# Nanobody substitutions against a bacterial GNAT-family acetyltransferase

Target acetyltransferase sequence: MIRNVLNGKEAYAVCLKEDGKAIGAIELKLNGHTDMTDQDDECEMGYWLGKPFWGRGIMPEAVKEMLRHAFEDCGMRKVWISYYEGNIKSKRVQEKCGFKYQWKTQDVDVPLMHEKRTGNVSLMTREDWLSGK

Starting nanobody (VHH) sequence: QVQLQESGGGLVQAGGSLRLSCTTSGRTDDIFIMSWFRQAPGEEREFVGAIILSFDLAYYADSVKGRFTISRDNAKNTFYLQMNSLKTEDTAVYYCAAKDFYGFNFDDEARYWGQGTQVTVSS

Folding the sequences together gives this model.
């Protein structure tokens, strides 16, 4: 993975082993660069994977490695993550990685598409991570 | 609040080129991916391509790969879609979209959308 650390973000490209082609990304937002928290020892994780590569276990593997990095290398106490209601694949990824559901966010207005979306917030704590989660 | 504004659409002959712009304003530090989509009359919205901002890495739909290029100018808060070797099938309203940290998506997870710009490719 290619690392980029800029303005309190740690970002990694998810690449195919065979040719190094970038197929997705995963990122930690640290030190007040997220709306989830204002605590310096908490961060938010976000990820994206190209649709042709879904369903191969790629993103759960990448998320678990980023959790290890967040807790063990960056000293984070909590990692926050979100998904829009109805996004079953992201829900599964978060559940497989041990995130625990916390609450729903207020509806997010997407005016041009004439829709509102509910966000779901989940959390992984350092304590849960260390106990083998 | 992120606001997106497309520009640069118009009429062009097949085989020609056109560059679309997407200017961003407001709070942009939560944006993870900038994407281009298009929608022809009577069809569903189609993914065209995306750029992952942390790496300036672009990914394209097979239908446009090798013909379209996404780039950005950070100083102007502007993203571009360079469209070359245009075909009549490329006729559509083109939208730029911004993805924040909410899960996987190409099509249905982008939070912010521009109003679109018409591209018409004549034979």
């Amino acid at each position: 993975m290619i690392r980029n650390v800029l303005n309190g973000k740690e970002a990694y490209a998810v690449c195919l082993k065979e040719d190094g082609k970038a197929i997705g990304a995963i990122e930690l937002k640290l030190n007040g660069h997220t709306d989830m928290t204002d605590q310096d020892d908490e961060c938010e994780m976000g990820y994206w994977l190209g649709k042709p590569f879904w369903g191969r276990g790629i993103m759960p593997e990448a998320v678990k490695e980023m959790l290890r990095h967040a807790f063990e290398d960056c000293g984070m106490r909590k990692v926050w993550i979100s998904y829009y209601e109805g996004n079953i694949k992201s829900k599964r990824v978060q559940e497989k990685c041990g995130f625990k559901y916390q609450w729903k966010t207020q509806d997010v207005d997407v005016p041009l598409m004439h829709e509102k979306r509910t966000g779901n917030v989940s959390l992984m704590t350092r304590e849960d991570w260390l106990s083998g989660k | 609040q992120v606001q997106l504004q497309e520009s640069g659409g118009g009429l062009v002959q097949a085989g020609g080129s056109l560059r679309l712009s997407c200017t961003t304003s407001g709070r942009t530090d939560d944006i993870f991916i900038m994407s281009w989509f298009r929608q022809a009359p009577g069809e569903e919205r189609e993914f065209v391509g995306a750029i992952i901002l942390s790496f300036d890495l672009a990914y394209y739909a097979d239908s446009v790969k090798g013909r379209f290029t996404i780039s950005r100018d950070n100083a102007k808060n502007t993203f571009y879609l360079q469209m070359n070797s245009l075909k009549t099938e490329d006729t559509a309203v083109y939208y730029c979209a911004a993805k924040d940290f909410y899960g996987f998506n190409f099509d249905d997870e982008a939070r912010y959308w521009g109003q679109g710009t018409q591209v018409t490719v004549s034979s």

The site lay mostly on the target's β-strands, including residues 23–29, 44–49 and 81–84, with adjoining helices and loops. It combined aromatic side chains (Y47, W48, Y84) with charged ones (E27, K29, E44). Numbering is sequential along each chain and follows no antibody scheme.

All structures and binding outcomes described here were predicted by computation, not measured. Each mutant was made from, and compared with, the parent sequence, meaning the best design up to that point. The starting nanobody could not be placed reliably on the target.

## The binding loops

I33F+G103L+F104I+R111W underperformed the parent sequence in silico. The set enlarged one CDR1 side chain and made CDR3 more hydrophobic. Neither design had a reliable binding pose, so contacts could not explain the decline.

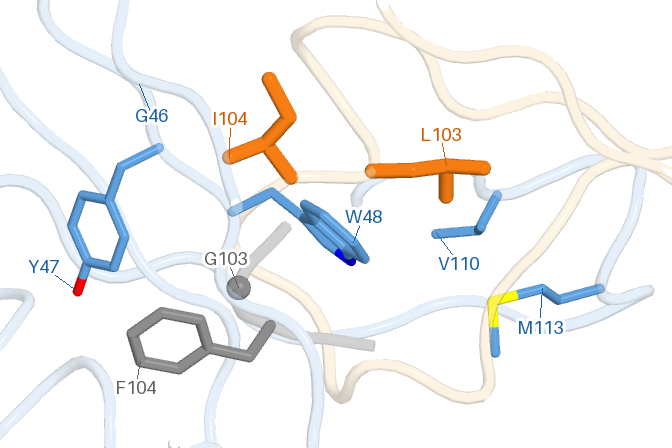
Binder substitutions F104I and G103L (old side chains gray, new orange) with target G46, Y47, W48, V110 and M113 (blue), the old binder overlaid on the new pose. Throughout, dashed lines are the polar contacts of just the one model drawn; the text goes by what most predictions agree on, which may be fewer bonds.

F32K+F101E also underperformed. Aromatic rings in CDR1 and CDR3 became charged side chains, which are costlier to bury, but the placement remained too uncertain to support a structural explanation.

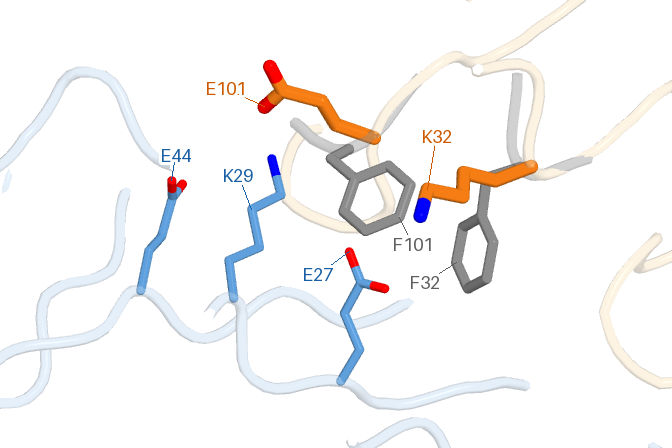
F101E and F32K with target E27, K29 and E44, the old binder overlaid on the new pose.

N105V performed about as well as the parent sequence and was not retained. The CDR3 valine lay against target Y47 and S90, contacts that brought no clear advantage.

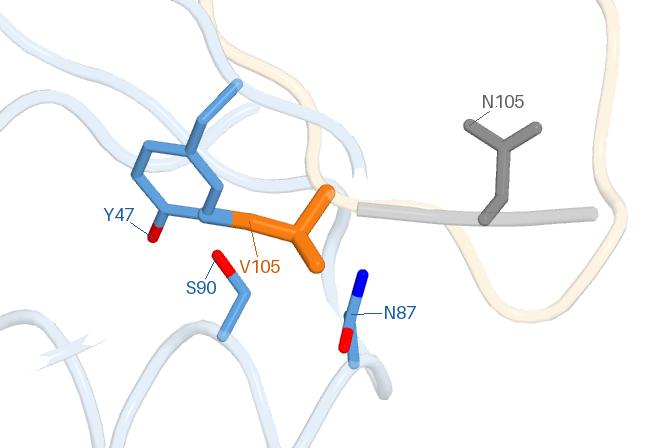
N105V with target Y47, N87 and S90, the old binder overlaid on the new pose.

The mutant I52Y+F101L+Y102S+A110V underperformed in silico. It added a ring to CDR2 and removed two from CDR3. No dependable pose emerged, and no single substitution could be blamed.

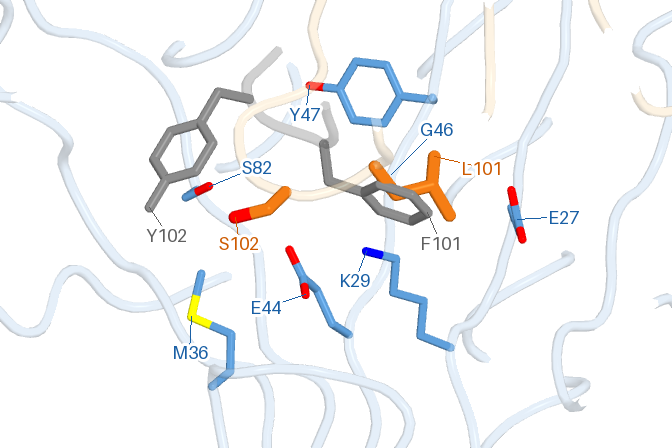
F101L and Y102S with target E27, K29, E44, Y47 and S82.

I52F outperformed the starting design by a wide margin and became the parent sequence. The nanobody now had a defined pose, with F52 of CDR2 resting on target A22, G24, A25 and W48. Alanine and glycine leave a strand's surface shallow and accessible, and a flat ring probably covered this patch better than branched isoleucine.

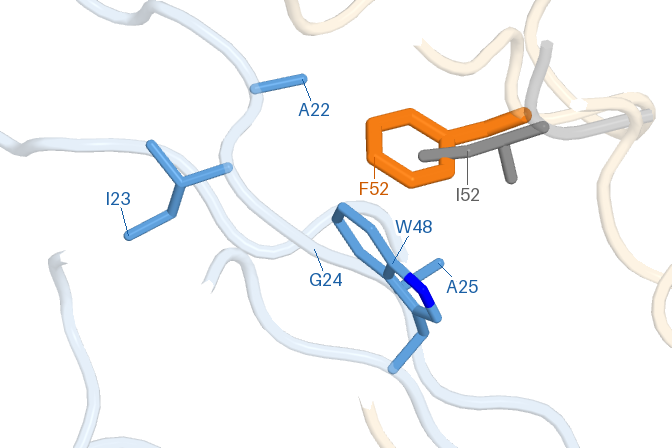
I52F with target A22, I23, G24, A25 and W48.

## CDR3 along the central strands

F106G+R111Q underperformed the new parent sequence. Binder F106 had packed against target W54, K89 and S90, whereas glycine only grazed W48 and W54. Binder residue 111 exchanged its contact with target V108 for marginal ones with Y84, M113 and R117. Binder Y102 also shifted from target Y84 toward K29 and E44, so the cost may have reflected a wider rearrangement of the loop.

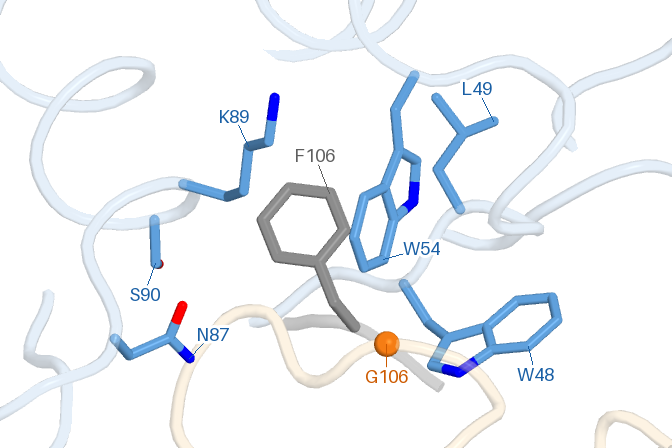
F106G with target W48, W54, K89 and S90.

With F101N, the nanobody again underperformed in silico. The phenylalanine had spanned two target strands, touching E27, L28 and K29 on one and E44, M45 and G46 on the other. Asparagine reached only K29, and binder S54 lost its hydrogen bond to target E27. Despite its charges, this patch appeared to favor a broad ring lying over the backbone and the aliphatic parts of the side chains.

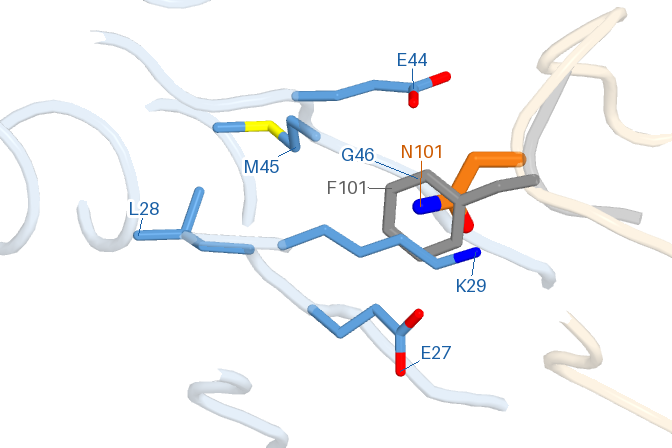
F101N with target E27, L28, K29, E44, M45 and G46.

N105G was on a par with the parent sequence and was not carried forward. A hydrogen bond to target N87 gave way to bonds from the glycine backbone to target Y47 and W48. Elsewhere, binder E109 gained a backbone hydrogen bond to target R117, while binder D30 lost its salt bridge with target K29. The gains and losses apparently cancelled.

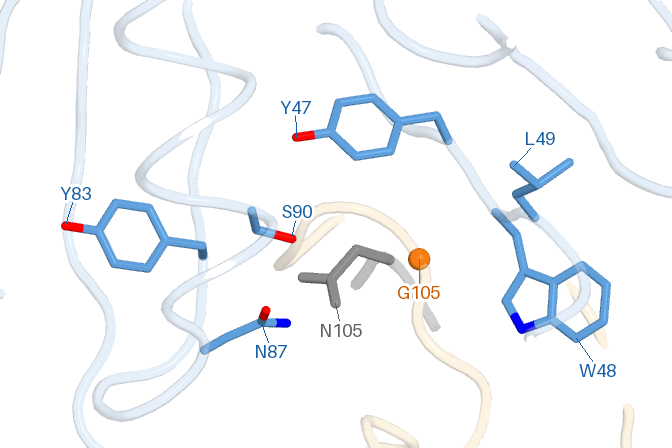
N105G with target Y47, W48, L49 and N87.

## The surfaces around target W48 and Y84

F52L underperformed the parent sequence by a large margin. Leucine kept contact with target A25 and W48 but missed A22 and G24. Binder Y59 also lost target I23, although binder E109 gained contact with target Y84. With both leucine and isoleucine inferior to phenylalanine, position 52 seemed to need the reach and flatness of a ring as well as hydrophobicity.

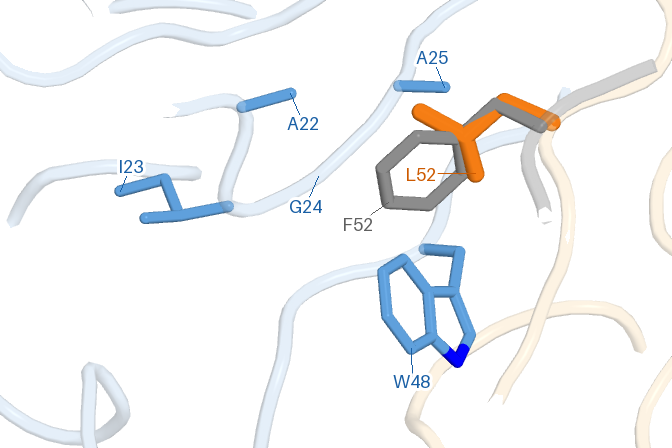
F52L with target A22, I23, G24, A25 and W48.

Y102G+R111Q markedly underperformed in silico. Binder Y102 had packed against target S82, Y84, V108 and G119 and hydrogen-bonded to T105, whereas glycine merely brushed target residues 44–47 and S82. Binder Q111 left target V108 to pack against and hydrogen-bond to Y84. The new contacts evidently fell short in this loop, but the two substitutions could not be judged separately.

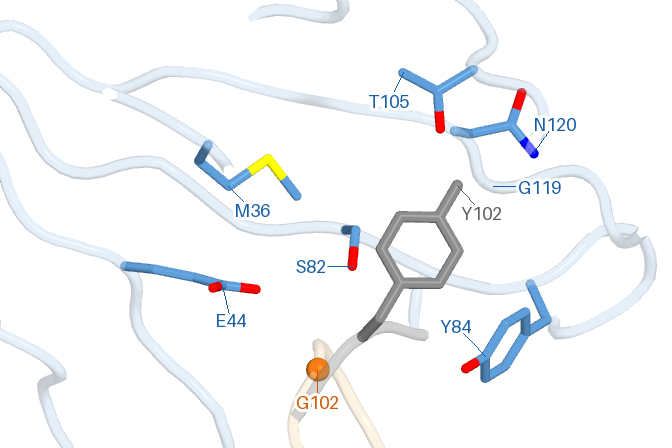
Y102G with target E44, S82, Y84, T105 and G119.

The CDR2 substitution Y59M also underperformed substantially. Tyrosine had covered target I23, W48, G50 and F53, while methionine retained only I23 and W48. A rigid ring probably supported this hydrophobic surface better than a narrow, flexible chain.

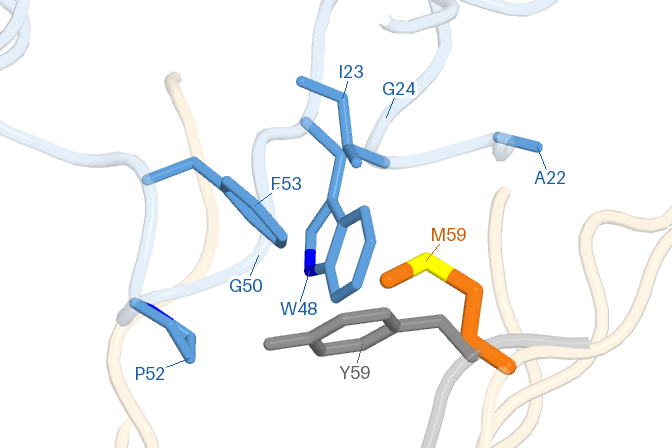
Y59M with target I23, W48, G50 and F53.

## The flanks of the site

R111E underperformed the parent sequence severely. The arginine had rested on target V108, and after the charge reversal the nanobody could no longer be placed with confidence. Repulsion from nearby acidic residues, such as target D109, was a possible cause, though there was no reliable pose to confirm it.

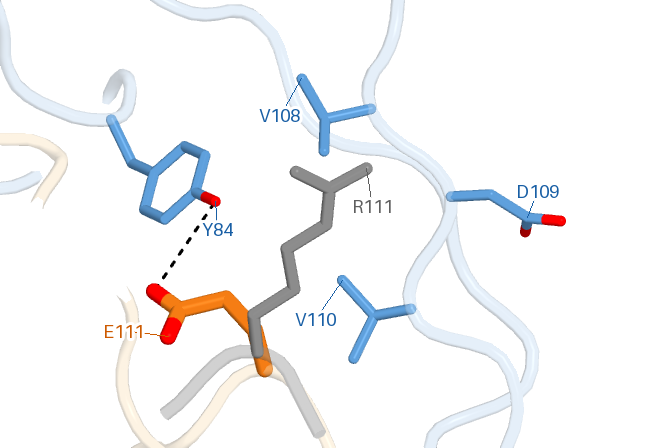
R111E with target Y84, V108, D109 and V110.

F55R likewise underperformed by far in silico. In CDR2, F55 had lain across the target's N-terminal strands, contacting I2, R3, N4, A11, Y12 and A13. The mutant lacked a trustworthy pose. A charged side chain was presumably a poor replacement over the nonpolar parts of this patch, particularly near target R3.

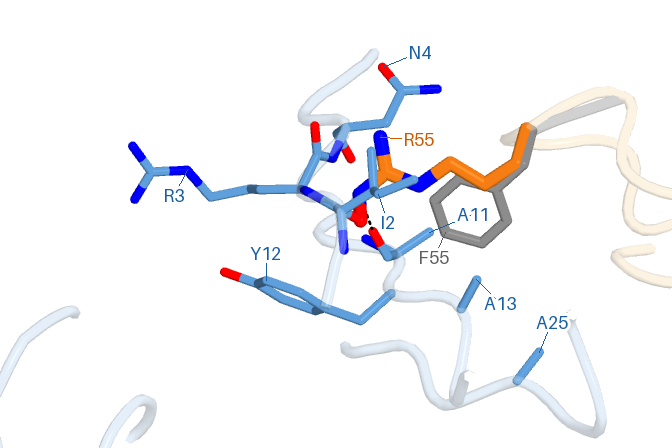
F55R with target I2, R3, N4, A11, Y12 and A13.

## Target Y47 and the surrounding strands

F32Y underperformed the parent sequence. In CDR1, phenylalanine had touched target A25, E27 and Y47, but tyrosine kept only E27. The added hydroxyl may have lacked room or a bonding partner and displaced the ring.

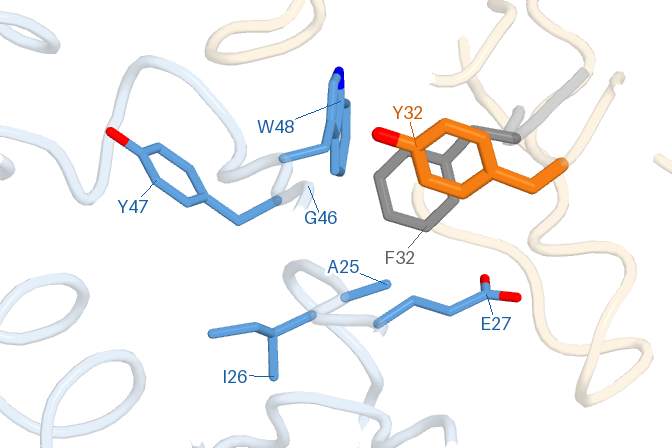
F32Y with target A25, E27, G46 and Y47.

Y102G+F104S+N105G+F106G outperformed in silico, and all four substitutions entered the parent sequence. Three CDR3 rings were removed: Y102 from the area of target S82 and Y84, F104 from target Y47 and W48, and F106 from target W54, K89 and S90. Binder G102 made only slight contacts, but S104 lay against target Y47 and hydrogen-bonded to its backbone, while its own backbone bonded to target S82 and S90. Binder G105 gave up the bond to target N87 and paired with the backbones of Y47 and L49. Binder G106 and D108 formed backbone hydrogen bonds to target W48 and R117, respectively, and binder D30 moved away from the like charge of target D35.

The smaller residues probably let CDR3 settle close enough to bond directly to the target strands. N105G alone had been neutral, and Y102G and F106G had each underperformed alongside R111Q. F104S was never tested alone, so the gain could be credited only to the set.

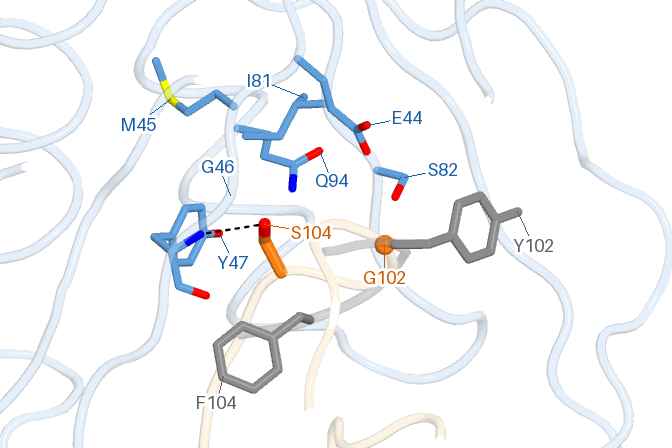
F104S and Y102G with target E44, G46, Y47, I81 and S82.

I33V+E109D outperformed that parent sequence and replaced it. Both shorter side chains kept their partners: binder V33 still touched target W48, and binder D109 still hydrogen-bonded to target N87 while adding contact with Y84. Binder D29 and S54 gained backbone hydrogen bonds to target K9 and N4, respectively, although binder D30 again approached target D35. A subtle reseating of the loops may have accounted for the gain, which could not be assigned to either substitution.

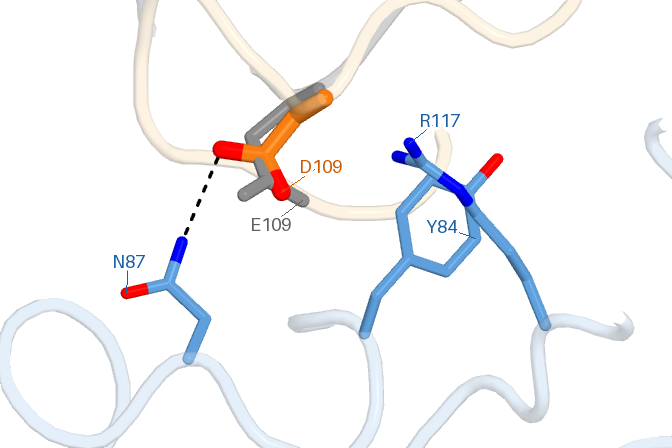
E109D with target Y84, N87 and R117.

Y59M+G102Y+G105T+D108Q underperformed heavily in silico and was discarded. Binder T105 contacted target Y47 and W54 but lost the backbone pairing with Y47 and L49. Binder Q108 kept the bond to target R117 but lost the salt bridge with K51. Binder M59 retained the tyrosine's partners this time, and Y102 packed against target S82, Y83, Y84 and G119, while binder F52 lost target I23. The missing backbone bonds and charge pair plausibly outweighed the added packing, although Y59M had already been very costly alone.

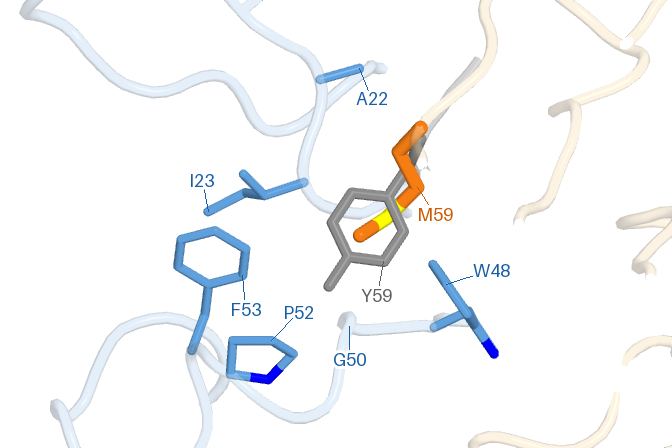
Y59M with target I23, W48, G50 and F53.

## The assembled interface

The best design carried I33V+I52F+Y102G+F104S+N105G+F106G+E109D. It far outperformed the starting nanobody in silico and had a confidently predicted interface.

Its sequence was: QVQLQESGGGLVQAGGSLRLSCTTSGRTDDIFVMSWFRQAPGEEREFVGAIFLSFDLAYYADSVKGRFTISRDNAKNTFYLQMNSLKTEDTAVYYCAAKDFGGSGGDDDARYWGQGTQVTVSS

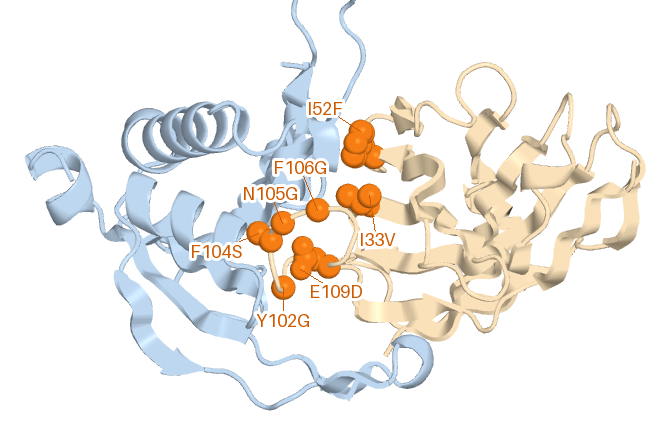
The whole final complex, with the target pale blue, the binder pale orange and the side chains that differ from the start as orange spheres.

The predictions favored aromatic rings at five binder positions: F52 over target residues 22–25 and W48, F55 on the N-terminal strands, Y59 beside target W48 and F53, F32 against target A25 and Y47, and F101 across the strands bearing target E27 and E44. In CDR3 they favored small residues introduced together, giving a G102–G103–S104–G105–G106 stretch that hydrogen-bonded to target residues 47–49 and S82. Around this core, the preferred design placed binder V33 on target W48, binder D108 against target K51, binder D109 at target N87 and binder R111 on target V108.

The predictions disfavored replacing the five rings with the aliphatic, polar or charged residues tested, and even adding a hydroxyl at position 32. They also disfavored a negative charge at binder position 111 and a combination that returned bulk to the glycine-rich stretch. Overall, modelled binding was best with rings covering the target's shallow surfaces and a slim CDR3 lying against its backbone.